Researcher: The target is a leucine-rich repeat-containing N-terminal plant-type domain-containing protein from Ceratopteris richardii. Its surface mixes oily and charged side chains, so how does a binder bury the former without stranding the latter away from water?

The target sequence is MNPSLFFILILGPWCFGNFASATESESLLKVMEAWKANFSSWVGDNPCSGWERVTCDSLGRVIELNLSNAGIVGPVPANLVDLKYLTLLDLSNPRYNPGPLWNAVSGDLAGLEGLTNLQYLDVSFNNITLDSFPSAVFKLTNLVTMRIDNLRIGGPLPKELLNLTKLEKM

The starting minibinder, 83 residues long, is SAIEKGIDKLLEWLAKNPPLVRSVRLERDKNGRRVFIIGFYNDDEDFDFDELEELMKEAGYEPDYEVEDAEPNEVWFIKDLDN

The two are predicted to dock like this:
């Protein structure tokens, strides 16, 4: 059977053109475009081969994204959730001495909703000024490390916050 | 559950005593215990932490005032691994 014909007959018209969901490399490049940053090592189509700040598992899936002090600006892009296997996301800044690579992550972190494998989240020392706890993290029940600052919560903390005290699996 | 009751009491207490929360951290200490850390803008002398401590104890957390790196307006709560 011709591979092209097999593909058409088995997968249907929804699989033409941009077949399958976006690759992790394509999703990462779109996320960085939204965050107004780029890295010279991010070339080609394999983020597990030489892309700085990216860590992959033995199956070639992106599991860690370390964007600490990376010059990113803006809210968490919604397509970050295309990185379905992500276990670590670091968006932090150095505690002191802002510089040209200081992150300026903003908004209520809604773009994190759906990163259900996330175990480590650090948004420390960004200039996020929230008056309520970001509800997106309530669905991240695998978190064992979380750092969020620059809150200004004057009302009740949601009870779901304490569900995030799940023991780290070693 | 006792944990849900402790959490509900904490949330009710915070609603009556609305401190300005600066930070929330979830971490592990050197022994692997769960650590819940709440940072406030409020002055410790103006804020009564005794009721907060009692509520957190009902959730299985104990306060730790001997943490070397704790900030002055930070409260550290540690959950026993055996519970």
């Amino acid at each position: 059977m011709n591979p092209s014909l097999f593909f058409i007959l088995i997968l249907g018209p929804w699989c033409f053109g941009n077949f399958a969901s976006a690759t992790e490399s394509e999703s990462l490049l779109k996320v960085m475009e939204a965050w107004k940053a780029n890295f010279s090592s991010w070339v080609g189509d394999n983020p597990c081969s030489g892309w700085e700040r990216v860590t992959c598992d033995s199956l070639g899936r992106v599991i860690e994204l370390n964007l600490s002090n990376a010059g990113i600006v803006g809210p968490v892009p919604a397509n970050l959730v295309d990185l379905k296997y992500l276990t670590l996301l670091d968006l932090s800044n150095p505690r002191y001495n802002p510089g040209p690579l200081w992150n300026a992550v903003s908004g209520d972190l809604a773009g994190l909703e759906g990163l259900t494998n996330l175990q480590y989240l650090d948004v420390s020392f960004n200039n996020i000024t929230l008056d309520s706890f970001p509800s997106a993290v309530f669905k991240l029940t695998n978190l064992v490390t979380m750092r969020i600052d620059n809150l200004r919560i004057g009302g009740p903390l949601p009870k779901e916050l304490l569900n995030l005290t799940k023991l780290e699996k070693m | 559950s006792a944990i849900e009751k402790g959490i509900d009491k904490l949330l009710e207490w915070l609603a009556k005593n609305p401190p300005l929360v600066r930070s929330v951290r979830l971490e592990r200490d050197k022994n692997g215990r769960r650590v819940f850390i709440i940072g406030f803008y409020n002055d410790d002398e103006d804020f009564d932490f005794d009721e907060l401590e009692e509520l957190m104890k009902e959730a299985g957390y104990e306060p730790d005032y001997e943490v070397e790196d704790a900030e002055p307006n930070e409260v550290w709560f540690i959950k026993d691994l055996d519970n």

Modeller: The structures and binding outcomes here all come from prediction, not measurement. The starting design has no reliable placement on the target. Each mutant is built on the best design so far and compared with it.

Researcher: What does P18V do, in a loop of the binder?

Modeller: It is predicted to be damaging. Valine frees a backbone that proline constrains, but neither version docks convincingly, so contacts offer no explanation.

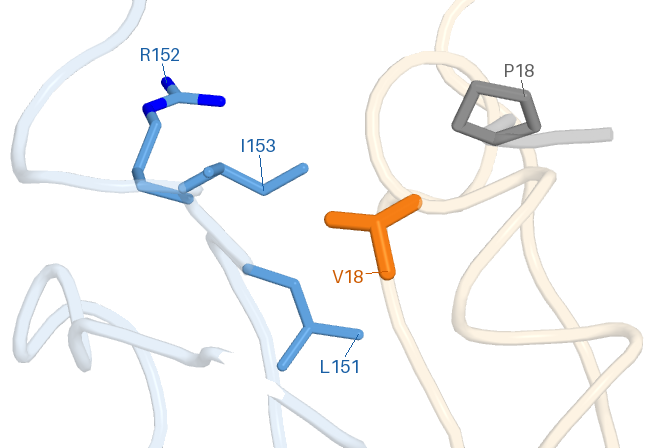
P18V near target L151, R152 and I153, with the old binder overlaid on the new pose; old side chains are gray, new ones orange and target residues blue. The close-ups each come from a single predicted structure, whose polar contacts are dashed; the discussion ignores those that don't recur across predictions.

Researcher: And Y41K, on the binder's second strand?

Modeller: The prediction is a damaging change. An aromatic ring gives way to a flexible, positive side chain, and the binder's position stays uncertain.

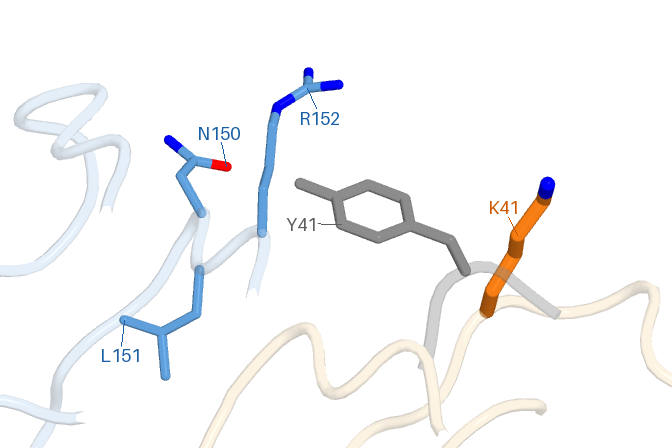
Y41K beside target N150, L151 and R152.

Researcher: How about I7W, in the first helix?

Modeller: That is predicted to be damaging too. Tryptophan offers more surface for burial and demands more room, but no dependable interface appears.

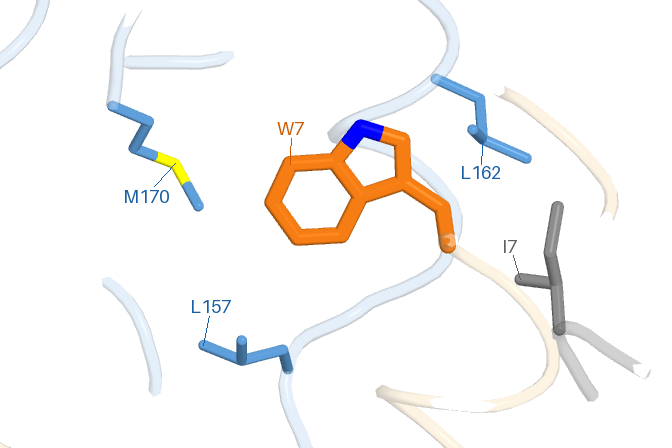
I7W with target L157, L162 and M170, the old binder overlaid.

Researcher: What comes of L10F+L20W+R34E?

Modeller: Together they are predicted to be damaging. The first helix and first strand each gain a ring, and a charge reverses on the second strand. With no settled pose, none can be singled out.

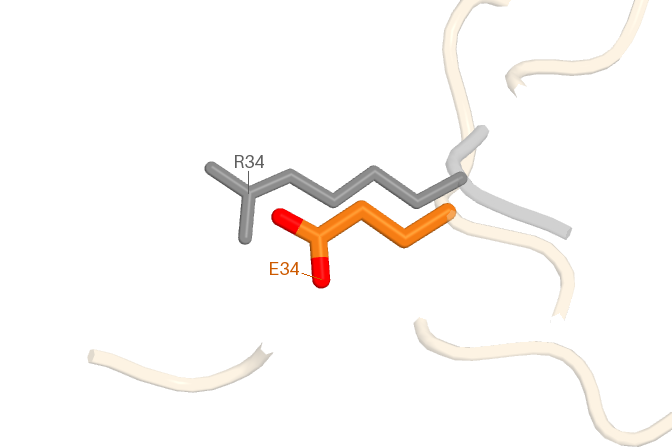
R34E with the old binder overlaid and no target residue close enough to draw.

Researcher: And D8N+L11I+E27I?

Modeller: This mutant is predicted to be damaging. It removes negative charge from the first helix and first strand and shifts a helix side chain's branch point, without establishing a binding mode.

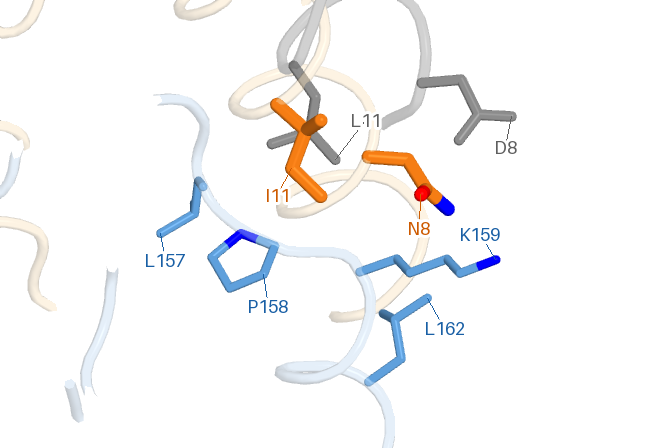
L11I and D8N near target L157, P158, K159 and L162, the old binder overlaid.

Researcher: What about L11R+L20Q+L26K?

Modeller: Damaging, the prediction says. Replacing leucines with polar residues could cost packing within the binder or against the target, but the docking is too uncertain to tell.

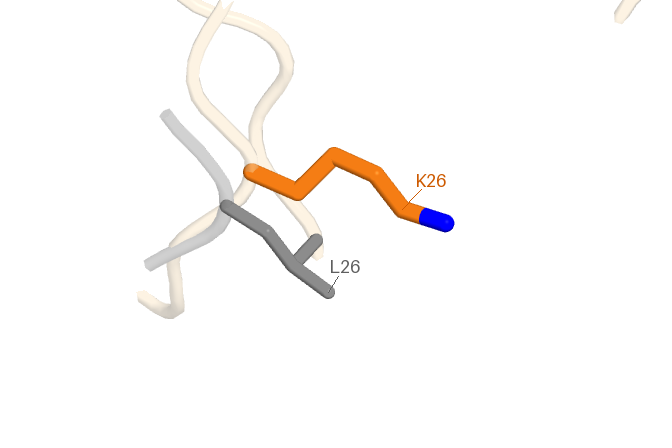
L26K with the old binder overlaid and no target residue within drawing range.

Researcher: How does R28N+R34M+Y41F fare?

Modeller: It is predicted to be damaging. The first two strands lose their positive charges at these positions, along with a hydroxyl, and the binder still finds no clear seat.

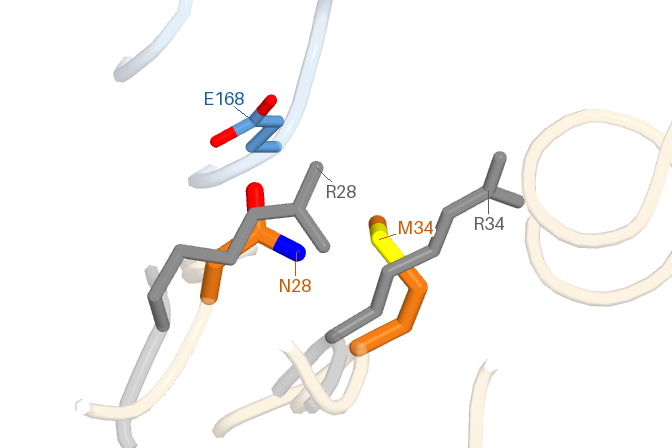
R34M and R28N near target E168, the old binder overlaid.

Researcher: And A15K+E27I+E71R?

Modeller: The combination is predicted to be damaging. Changes in a helix, a strand and a loop all make the binder more positive, but there are no trustworthy contacts to interpret.

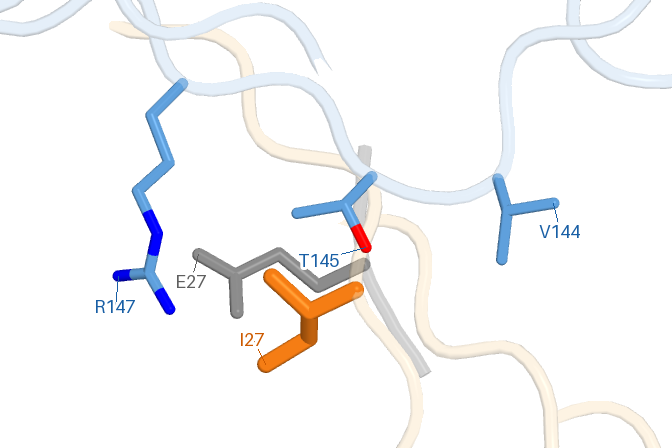
E27I beside target V144, T145 and R147.

Researcher: What happens with E27Q+R28S+R34M?

Modeller: Again the predicted effect is damaging. Three charged strand residues become neutral and the pose remains unresolved. The starting design is still the best design so far.

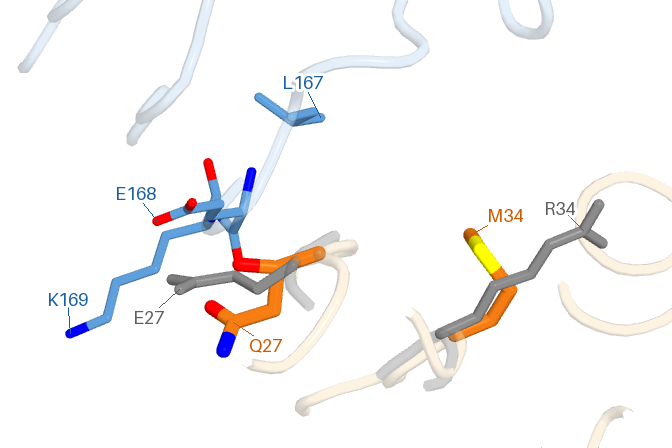
R34M and E27Q near target L167, E168 and K169, the old binder overlaid.

Researcher: What about F36M, on the second strand?

Modeller: It is predicted to be strongly advantageous. The binder now has a confident pose, with M36 nestled against target L161 and L164. A flexible, nonpolar side chain plausibly suits those leucines, though that contact alone doesn't explain why the whole binder settles. F36M is carried forward.

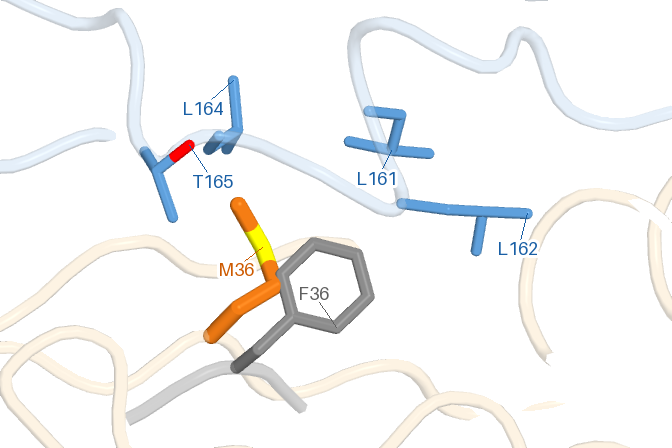
F36M among target L161, L162, L164 and T165.

Researcher: From there, what does L10F+L26G+R34T do?

Modeller: The predicted result is severely damaging, and the confident pose disappears. Before, binder L10 touched target L162, and binder R34 grazed target L167 and K169. Binder L26, on the first strand, lay against target V144 and M146 and hydrogen bonded to M146 backbone to backbone. Glycine removes that packing and tends to destabilize strands, making it a likely culprit, but the mutations aren't separated.

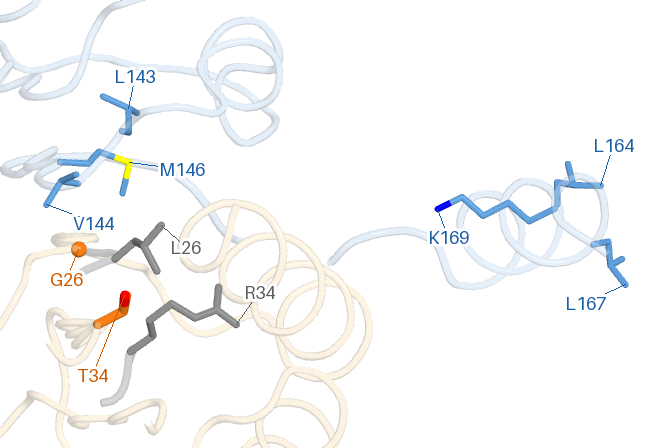
L26G and R34T with target L143, V144, M146, L164, L167 and K169.

Researcher: And L14Y+V21S+M36F?

Modeller: This set is predicted to be advantageous. On the first helix, binder position 14 moves from target L157 to P156. On the first strand, V21 had a backbone hydrogen bond with target I153 and touched L157, whereas S21 rests against target N150 and hydrogen bonds to it, a reasonable polar match. Neighboring binder R22 shifts from N150 to L151 and I153, while binder L10 and P18 lose their contacts with target L162 and G155.

The restored F36 keeps target L161 and L164 and adds L167, so methionine is evidently not essential there. No single mutation can claim the gain, and all three are kept.

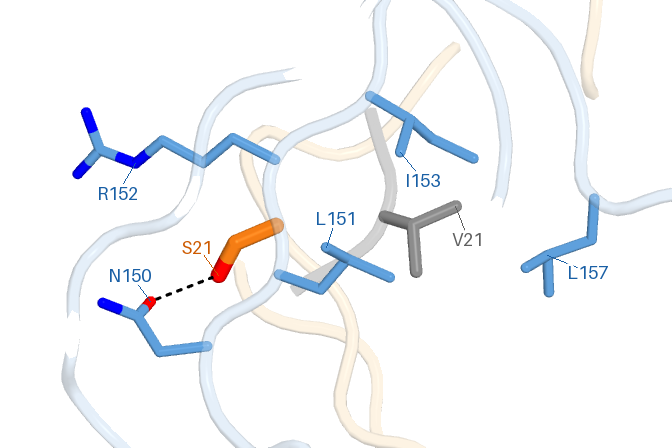
V21S with target N150, L151, R152, I153 and L157.

Researcher: What about Y61D, in a binder loop?

Modeller: That is predicted to be highly damaging. Y61 leaned on target L162 and hydrogen bonded to its backbone. D61 holds no lasting contact, and a new hydrogen bond from binder S23 to target D149 doesn't compensate. Aspartate is probably too short to reach, and its charge is a poor partner for leucine. Tyrosine stays.

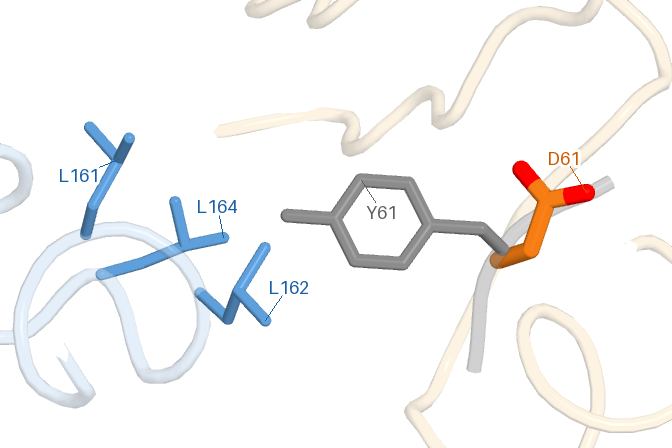
Y61D near target L161, L162 and L164.

Researcher: How does L20E+R22L+V24L turn out, all on the first strand?

Modeller: It comes out as advantageous in the prediction. Binder position 20 only brushes target R152, before and after. L22 keeps arginine's backbone pairing with target N150 and L151 and its packing on I153, but gives up packing on L151 and L157 and a hydrogen bond to the I153 backbone. L24, like valine, meets target F133 and pairs with the I148 backbone.

Elsewhere, binder L10, S21 and L26 pick up target L162, R152 and V144, respectively, while binder Y14, F40 and E71 let go of P156, L157 and R95. Taking a charge out of an oily neighborhood may help, but the contacts give no clear cause. This becomes the best design so far.

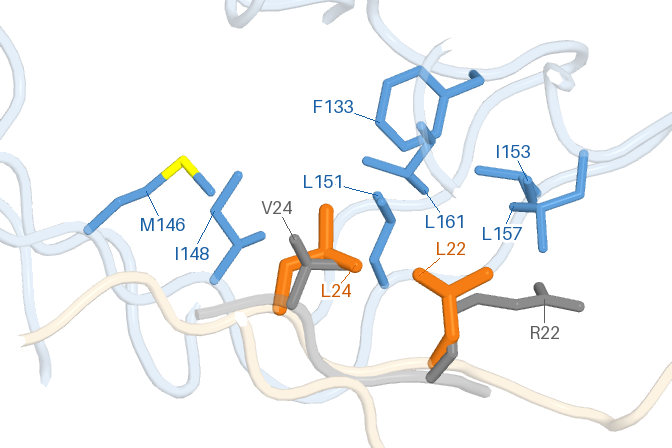
R22L and V24L with target F133, M146, I148, L151, I153, L157 and L161.

Researcher: And D8A+L22Y+W76L?

Modeller: These are predicted to be very damaging. Alanine ends the salt bridge from binder D8, on the first helix, to target K159. Y22 touches target I153 and L157, but the backbone pairing with N150 and L151 is gone. On the third strand, position 76 loses its faint contact with target D149.

The salt bridge between binder R25 and target D149 also breaks, as do binder S23's hydrogen bond to N150 and I7's packing on K159. New packing by binder L24, F40 and E71 doesn't make up for it. The bulky ring may pry the strands apart, though the other mutations could contribute. None is kept.

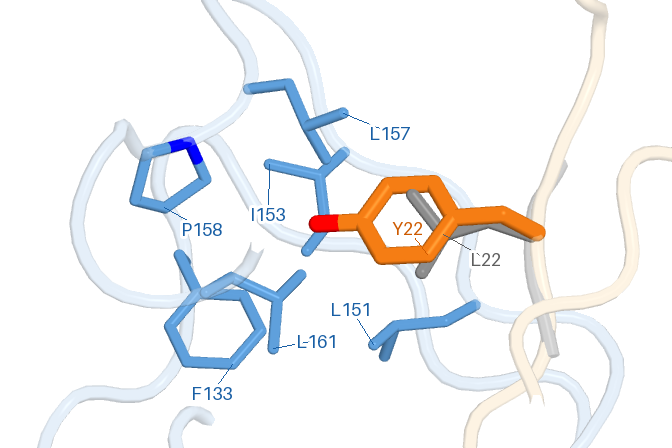
L22Y with target F133, L151, I153, L157, P158 and L161.

Researcher: What does I7V do, on the first helix?

Modeller: It is predicted to be tolerated, with essentially no change. Valine retains target L162 and N163 but no longer reaches K159, while binder E71 gains contact with target R95. A slightly smaller nonpolar side chain seems sufficient. With no gain, isoleucine stays.

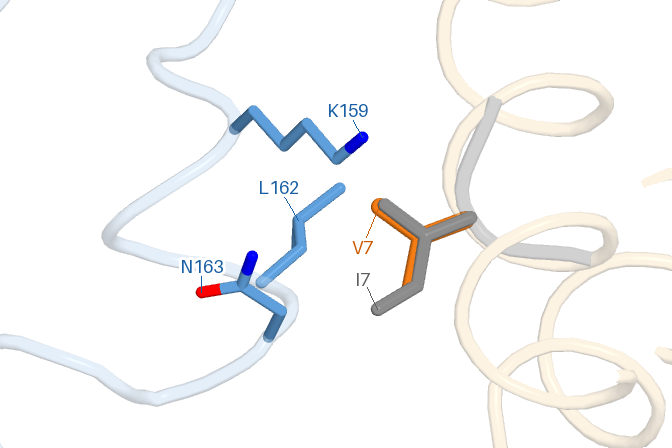
I7V against target K159, L162 and N163.

Researcher: And R25K+R28H+L81M?

Modeller: The prediction is that they are tolerated, leaving things about level. On the first strand, binder R25 formed a salt bridge with target D149 while lying against the like-charged R147. K25 only skims those two and M146, so lost attraction and relieved repulsion may cancel. Binder position 28 hardly meets target V144 either way. In a loop, M81 keeps target L164 and adds L167, and binder L24 gains target M146. These mutations aren't carried forward.

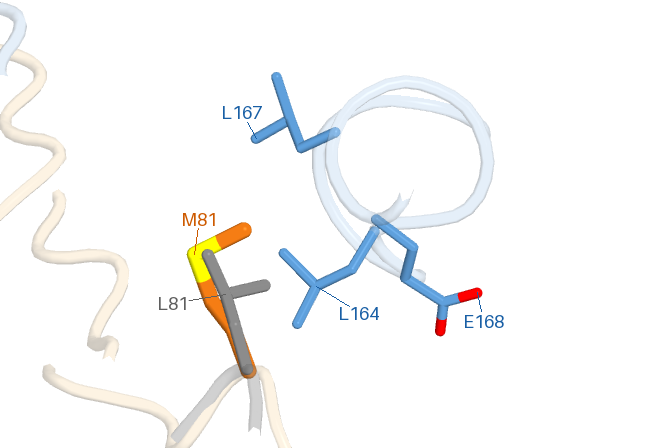
L81M beside target L164, L167 and E168.

Researcher: Which design is best overall?

Modeller: The one carrying L14Y+L20E+V21S+R22L+V24L, with position 36 back at phenylalanine. It has a confident interface and is predicted to be strongly advantageous relative to the start.

Its sequence is SAIEKGIDKLLEWYAKNPPESLSLRLERDKNGRRVFIIGFYNDDEDFDFDELEELMKEAGYEPDYEVEDAEPNEVWFIKDLDN

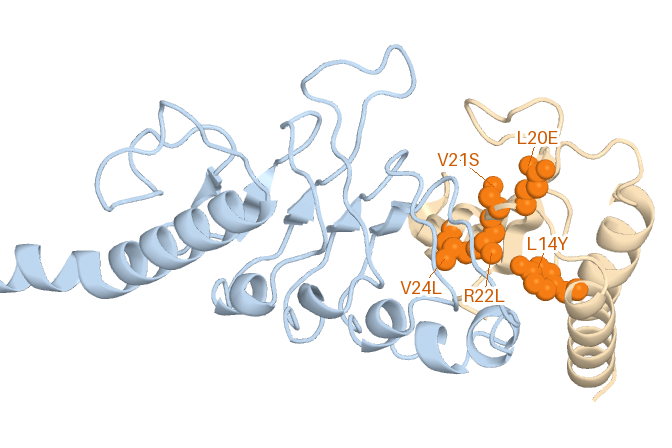
The final complex, with the target pale blue, the binder pale orange and side chains that differ from the start as orange spheres.

Researcher: So what does this target want from a binder?

Modeller: The predictions favor a strand that pairs with its backbone, flanked by nonpolar packing. Binder L22, L24 and L26 hydrogen bond along target N150, L151, I148 and M146, while their side chains cover I153, F133, L143, V144 and M146. Between and beside them, small polar S21 and S23 meet target N150, and R25 meets D149.

On the binder's first helix, I7, L10, L11 and Y14 cover the patch around target L157 and L162, with valine also acceptable at 7. Binder Y61 supplies both a ring and a hydrogen bond to target L162. Large nonpolar residues, phenylalanine or methionine at binder 36 and leucine or methionine at 81, suit target L164 and its neighboring leucines. Binder D8 and D69 add salt bridges to target K159 and R95.

The clearest thing to avoid is a short, charged residue at binder 61. The predictions also disfavor glycine at 26, tyrosine at 22 and losing the acid at 8, although each of those appears only alongside other mutations.